The target is the damage-inducible protein DinB from a Rhodothermaceae bacterium, or possibly one domain of it, and the binder is a nanobody (VHH). The site spans histidine-bearing helices, strands rich in aromatic residues, and neighboring loops. All structures and outcomes described here are computed, and none has been measured.

Target sequence: MSIDPLDLAFGDMEYEFAVTRKMLSRVPDDCFDWRPHDKSWTMGQLACHVVDLLWWGVITLEEDGIDMSQPWPKTEASTQAELMAKYEGNEKQLREVLDRTTMGTLEEPWTLSYGEQVFFTEPKWVVFRRFVISHVVHHRAQLSVYLRMNDVPLPGSYGPSADEN

Starting nanobody: QVQLQESGGGLVQAGGSLRLSCAASAAISSFDVVGWYRQAPGKERAAAAAATNDGNTWAADSVKGRFTISRDNAKNTVYLQMNSLKPEDTAVYYCAAIDVFEFRPQYWGQGTQVTVSS

The predicted pose of the binder on its target:
Amino acid sequence: MSIDPLDLAFGDMEYEFAVTRKMLSRVPDDCFDWRPHDKSWTMGQLACHVVDLLWWGVITLEEDGIDMSQPWPKTEASTQAELMAKYEGNEKQLREVLDRTTMGTLEEPWTLSYGEQVFFTEPKWVVFRRFVISHVVHHRAQLSVYLRMNDVPLPGSYGPSADEN
Amino acid sequence: QVQLQESGGGLVQAGGSLRLSCAASAAISSFDVVGWYRQAPGKERAAAAAATNDGNTWAADSVKGRFTISRDNAKNTVYLQMNSLKPEDTAVYYCAAIDVFEFRPQYWGQGTQVTVSS
């Protein structure tokens, strides 16, 4: 059996998003304003950012770039229920876009800019892999530390946690 | 968290000038973009002007030629020189700093009010 290029590039996505969903579902309502340090994001800011990364995935696949000088949606959840509702909406939208995404789409250029200032142009699959999937895992790992510091039981990620299999 | 603090806002007559300052608690050279956003009453917050770490600047069409952004890395300060002010420029002005890997401004100041009377 030959390896499908889409599975090779993105085959871990379902696993990573499933773990991310479990992690976000653990954020306690009374911890949204908590931060580990004055120079760090709050737990709420970090969790909302993780939710927004799925929406960036939609933009990566559906648009030809993003202009950071323009206003963009920002999740402003202040409860776990709000956070999870937004996550589920973004995940549903992302899955719908992925279902209609082709290899031709993934090879299309995508540009990050601020007005006329271009920062980079890369194929959509590079952007999605680097700035969506890997980025979710990166910030999810930060969130797991925040949760532990607040005595919240953690789900397993790449194996059991001290709290769960 | 990087702290950003704006100053220099106030009330000014149309045609006048103001200079806004934004002091940063960390080196502004560590951000890919620093900029000024504004939020007029009833409007979404929108970018007014920005400067990249490599020295390029950008300004929105509505303020181009009237607003000039500059940065002083030694003082960790970003400036917005606002000339030929119009009542339409009335807004709260926010300083912002951007890491491009986050695709949006990551740090905001608390804002400074600019009011331009006719």

Numbering runs sequentially along each chain and follows no antibody scheme. In the starting design, CDR1 and CDR2 lie against target Y114, Q117 and F119, while CDR3 reaches the histidines and the hydrophobic surface around target F131. Each mutant is compared with the baseline, the best design up to that point.

The pair T52->F and R104->Y is computed to be highly favorable. In CDR2, phenylalanine keeps threonine's contacts with target Q117 and F119 and adds Y114, while binder D54 gains a hydrogen bond to Q117. In CDR3, where arginine only grazed the target, tyrosine hydrogen-bonds to target H49 and D52 and rests against H49, W72 and K74. Both rings plausibly fill unused space, although their contributions cannot be separated. This mutant becomes the baseline.

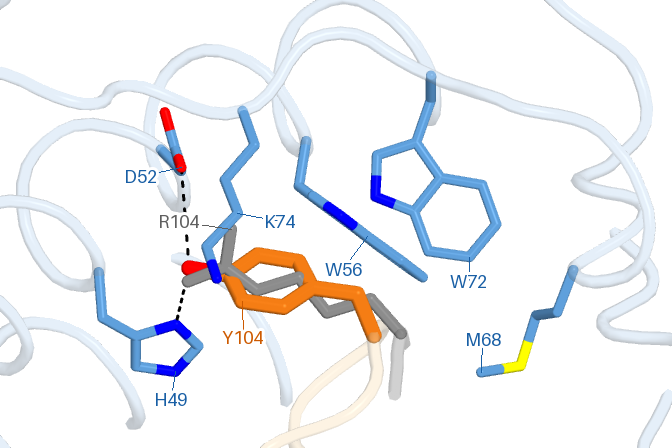
R104->Y near target H49, D52, W72 and K74, with the old side chain gray, the new one orange and target residues blue. These views use one predicted model apiece and draw its polar contacts as dashes; some don't hold up in repeat predictions, and the text doesn't count them.

With F52->S and V100->I, the modelled interaction gets much weaker. Serine hydrogen-bonds to target Q117 but gives up Y114 and F119, whereas isoleucine in CDR3 keeps valine's contacts and adds target F120. The lost aromatic packing is the likelier cause.

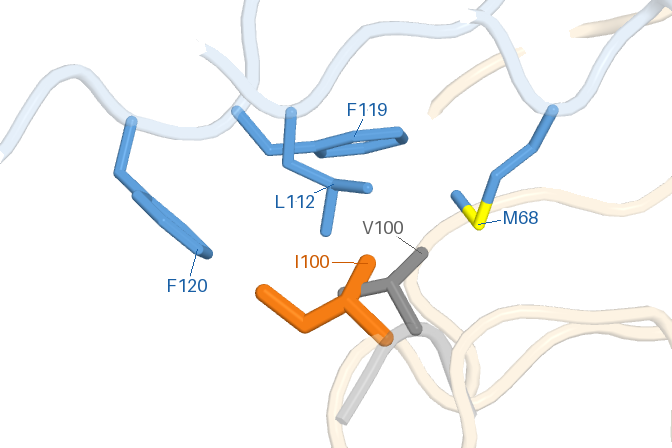
V100->I beside target M68, L112, F119 and F120.

Combining F52->R with F101->G is predicted to be severely damaging. These substitutions remove one ring from target Y114 and F119 and another, in CDR3, from target F120 and F131. The mutant cannot be placed reliably on the target, so its contacts are unknown.

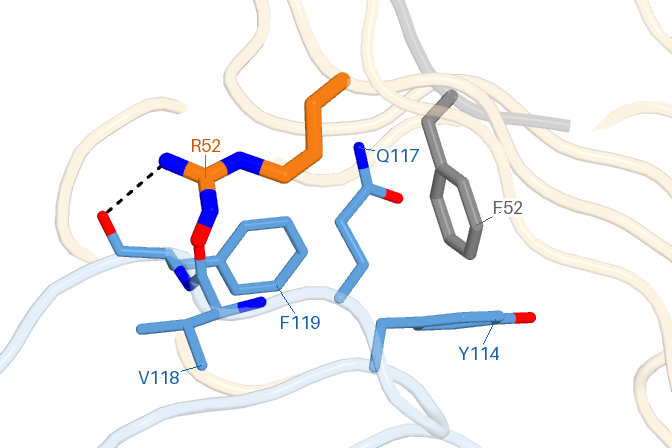
F52->R with target Y114, Q117 and F119.

E102->R comes out behind in the prediction. The CDR3 glutamate hydrogen-bonds to target H49 and H139, while arginine merely brushes H135. A long, positive side chain is probably a poor replacement for a carboxylate that can accept bonds from histidines.

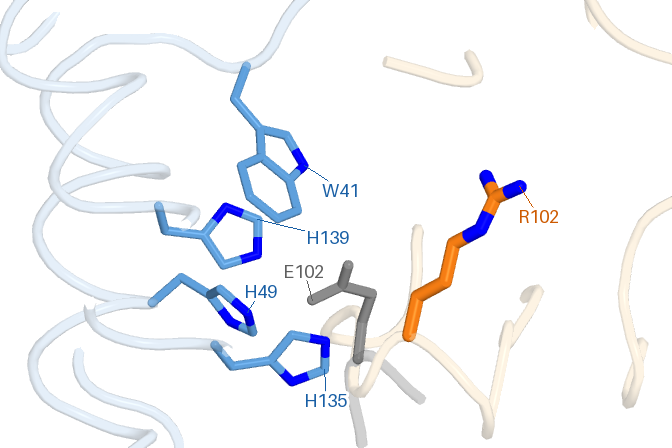
E102->R near target H49, H135 and H139.

The mutant carrying F101->A and F103->Y is computed to be unfavorable. Alanine gives up close contact with target F120 and F131, and tyrosine keeps F131 but loses target L53 and W56. Either change could loosen CDR3's fit to this hydrophobic surface.

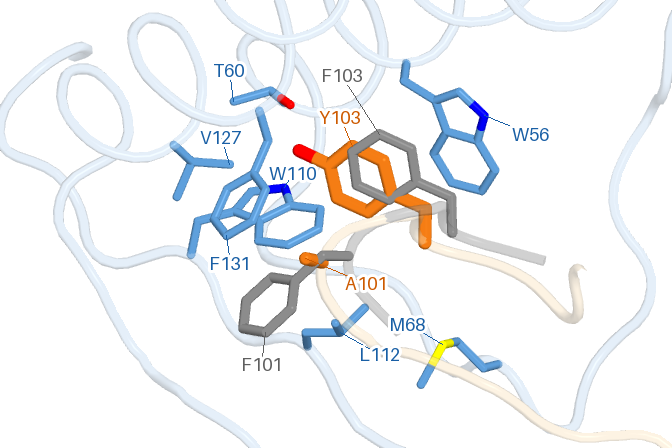
F101->A and F103->Y among target W56, L112 and F131.

F52->Q alone makes the modelled interaction much weaker. Glutamine still meets target Q117 but leaves Y114 and F119, and binder D54 and N56 both lose their hydrogen bonds to Q117. The phenyl ring thus appears both to cover the aromatic patch and to position the rest of CDR2.

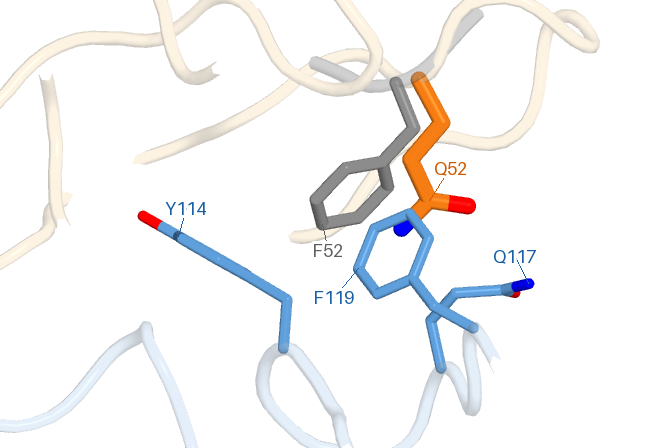
F52->Q beside target Y114, Q117 and F119.

E102->G is predicted to be damaging. The bonds to target H49 and H139 disappear, and new framework contacts with target M68 and Y114 do not make up for them. Since glycine adds neither bulk nor positive charge, losing the glutamate seems costly in itself.

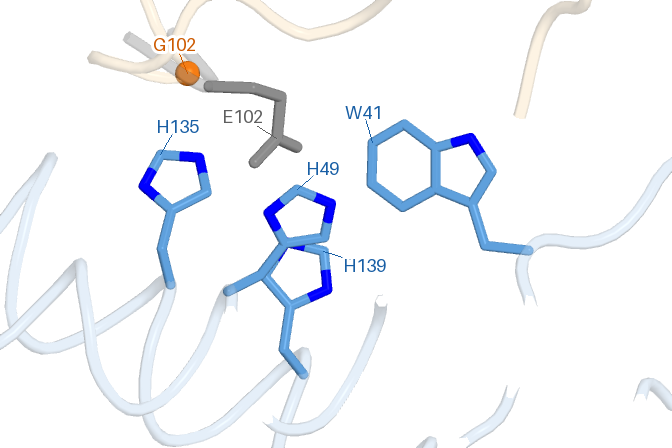
E102->G facing target H49, H135 and H139.

Together, F52->Q and F103->I fall far behind in the prediction. No dependable model of the complex emerges, so contacts cannot explain the result, but the glutamine substitution is already very costly on its own.

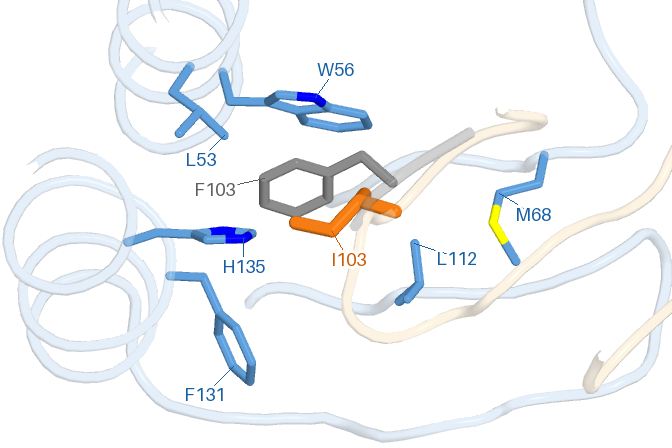
F103->I near target L53, W56 and F131.

Y104->F is predicted to be tolerated, and the baseline keeps its tyrosine. Without the hydroxyl, the bonds to target H49 and D52 are gone, and the ring lies against target W56 and W72. Those bonds appear dispensable when aromatic packing remains.

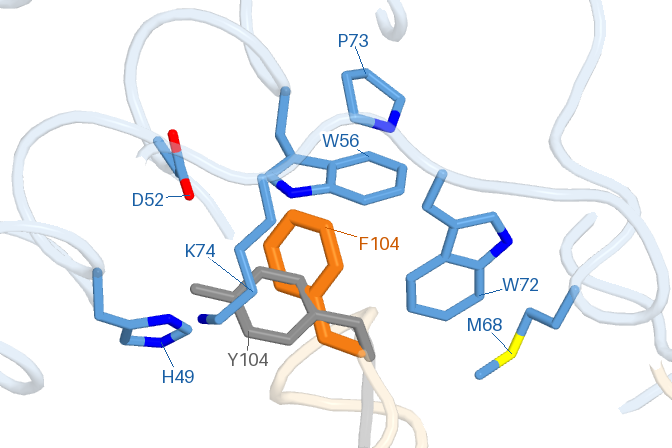
Y104->F among target H49, D52, W56 and W72.

F103->V leaves the modelled interaction essentially unchanged and is not adopted. Valine retains target W56 while losing L53 and F131, suggesting that a smaller hydrophobic side chain suffices here.

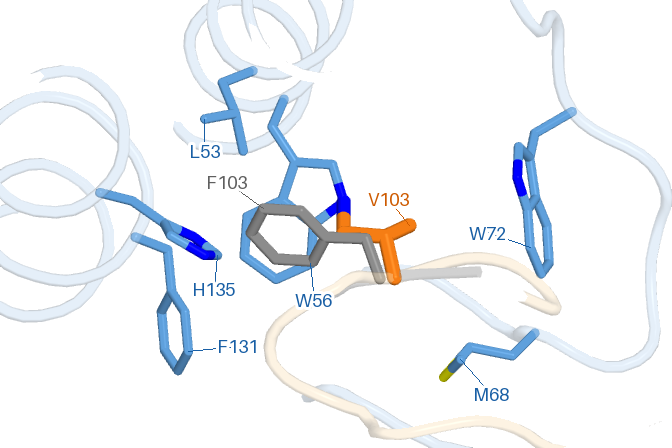
F103->V beside target L53, W56 and F131.

V100->G with E102->T is computed to be highly unfavorable. Glycine vacates the hydrophobic patch of target M68, L112 and F119, and threonine touches target H135 without replacing the bonds to H49 and H139. CDR2 also loses its bonds to target Q117, so the disruption seems to spread beyond CDR3.

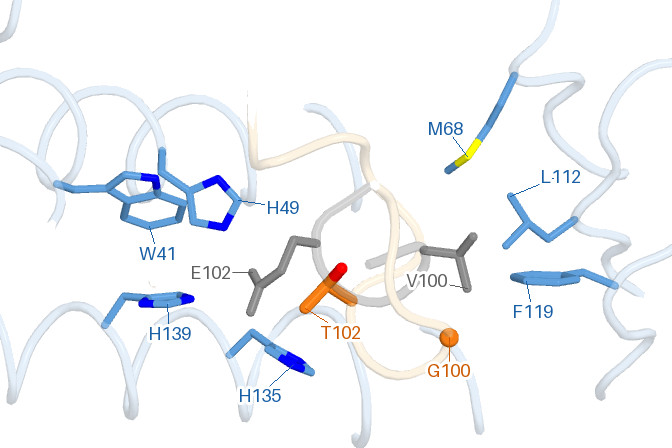
V100->G and E102->T with target H49, M68, L112, F119, H135 and H139.

F52->W is predicted to be severely damaging. Tryptophan contacts the same target residues as phenylalanine, Y114, Q117 and F119, but binder D54 and N56 lose their bonds to Q117, and binder F101 loses its backbone bond to target H135. Despite new hydrogen bonds elsewhere, the larger ring probably shifts the loops out of position.

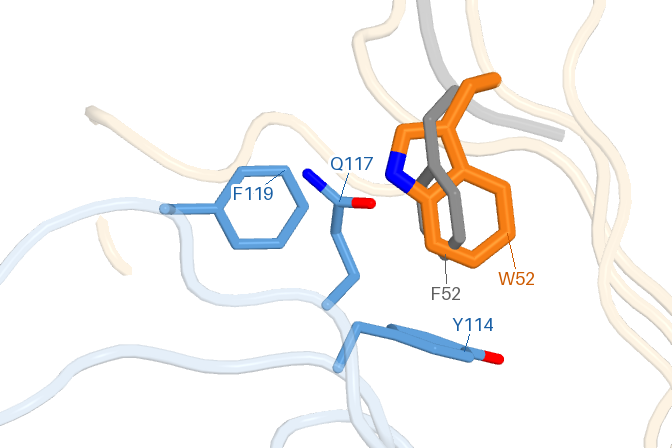
F52->W against target Y114, Q117 and F119.

The combination of A50->P and F103->I comes out far behind in the prediction, with no trustworthy placement to interpret. In the baseline, A50 of CDR2 touches target Y114. Because valine is tolerated at binder position 103, backbone distortion by proline is the more plausible cause, though it is not tested alone.

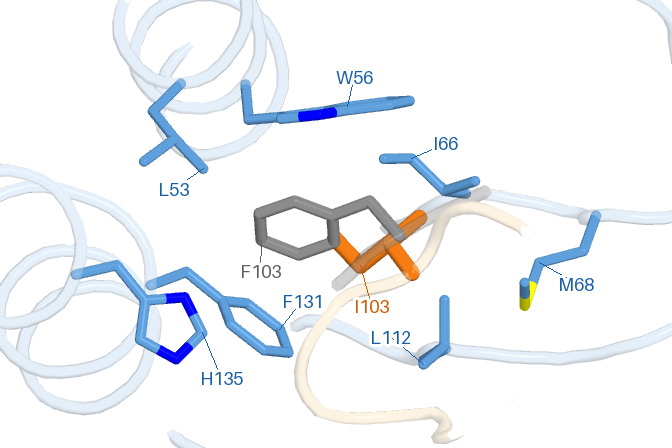
F103->I among target L53, W56, M68 and F131.

With P105->I in CDR3, the modelled interaction gets stronger. Both residues contact target W72, so the local contact does not explain the gain. Elsewhere, binder W58 gains contact with target G115 and a hydrogen bond to E116, and binder F103 reaches target M68, while bonds from binder Q1, F101 and Y104 are lost. Replacing the rigid proline may let the loop settle differently. This mutant becomes the baseline.

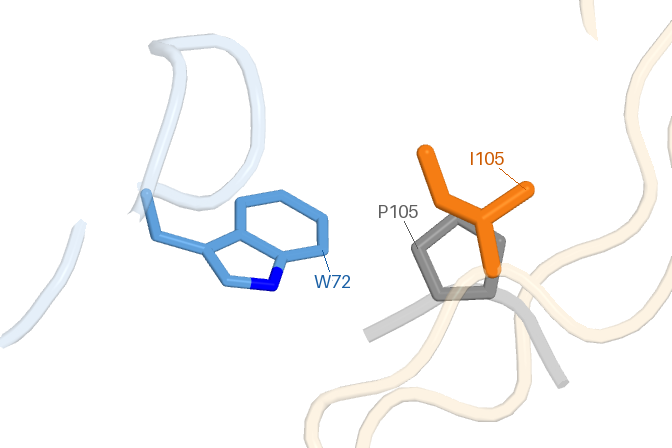
P105->I beside target W72.

V100->P with F101->Y comes out level in the prediction and is not carried forward. Proline keeps only target F119 of valine's partners, while tyrosine still covers target F119, F120 and F131. The retained ring may preserve enough of the hydrophobic contact.

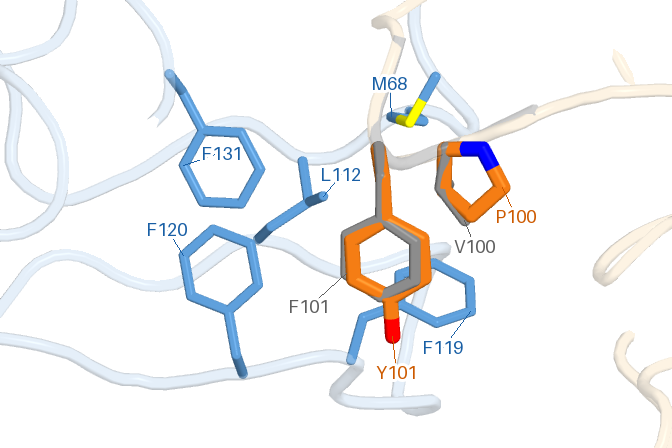
V100->P and F101->Y near target M68, L112, F119, F120 and F131.

N56->Y and I98->T together are computed to be highly unfavorable. Tyrosine in CDR2 leans on target Q117 instead of hydrogen-bonding to it, and binder D54 loses its bond there too. Position 98 in CDR3 has little target contact either way, although a polar residue could alter the loop's shape. Either substitution may be responsible.

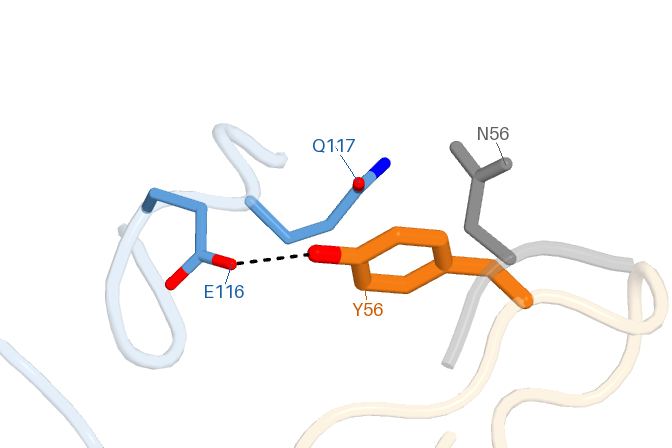
N56->Y beside target E116 and Q117.

I105->E makes the modelled interaction weaker. Glutamate leaves target W72 for W41 and forms a salt bridge with target K74, while binder V100 and F101 lose contact with target M68 and F120, respectively. The charge pair apparently does not repay the lost hydrophobic packing.

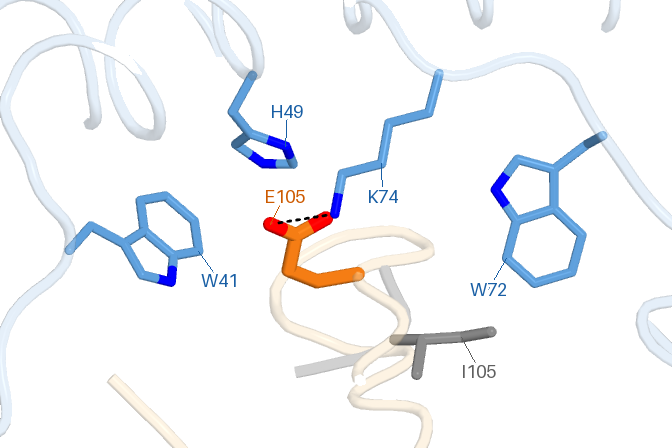
I105->E near target W41, W72 and K74.

N56->K with I98->V is predicted to be tolerated, leaving the baseline in place. Lysine gives up the hydrogen bond to target Q117, and valine, like isoleucine, only skims target M68. Loss of that bond is therefore unlikely to explain, by itself, the result with tyrosine and threonine at these positions.

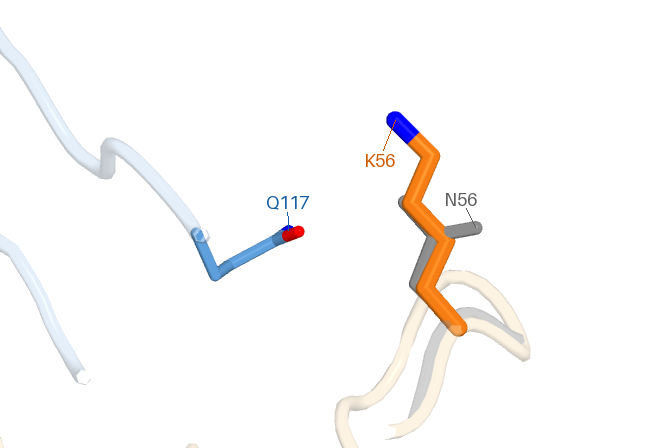
N56->K beside target Q117.

The best design overall carries T52->F, R104->Y and P105->I. It comes out far ahead of the start in the prediction, and its interface is modelled with moderate confidence.

Final nanobody: QVQLQESGGGLVQAGGSLRLSCAASAAISSFDVVGWYRQAPGKERAAAAAAFNDGNTWAADSVKGRFTISRDNAKNTVYLQMNSLKPEDTAVYYCAAIDVFEFYIQYWGQGTQVTVSS

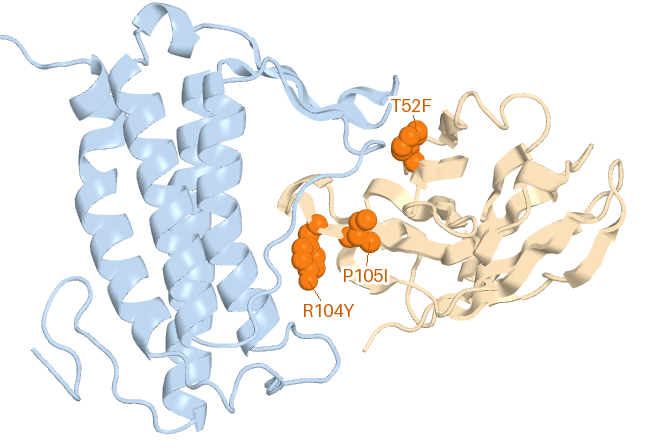
The final complex, with the target pale blue, the binder pale orange and the side chains changed from the start as orange spheres.

The predictions favor a binder that covers this target's aromatic strands while offering a polar partner to its histidines. Binder position 52 does best with phenylalanine against target Y114, Q117 and F119, and position 102 with glutamate toward target H49, H135 and H139. Around that glutamate, CDR3 is favored when largely hydrophobic: a nonpolar residue at 100, aromatic rings at 101 and 104, phenylalanine or valine at 103, and isoleucine at 105 against target W72. The evidence for 100 and 101 comes only from paired substitutions. The predictions argue against a polar or oversized side chain at 52, removal of the carboxylate at 102, and an acidic residue at 105, even when such changes create new hydrogen bonds or a salt bridge.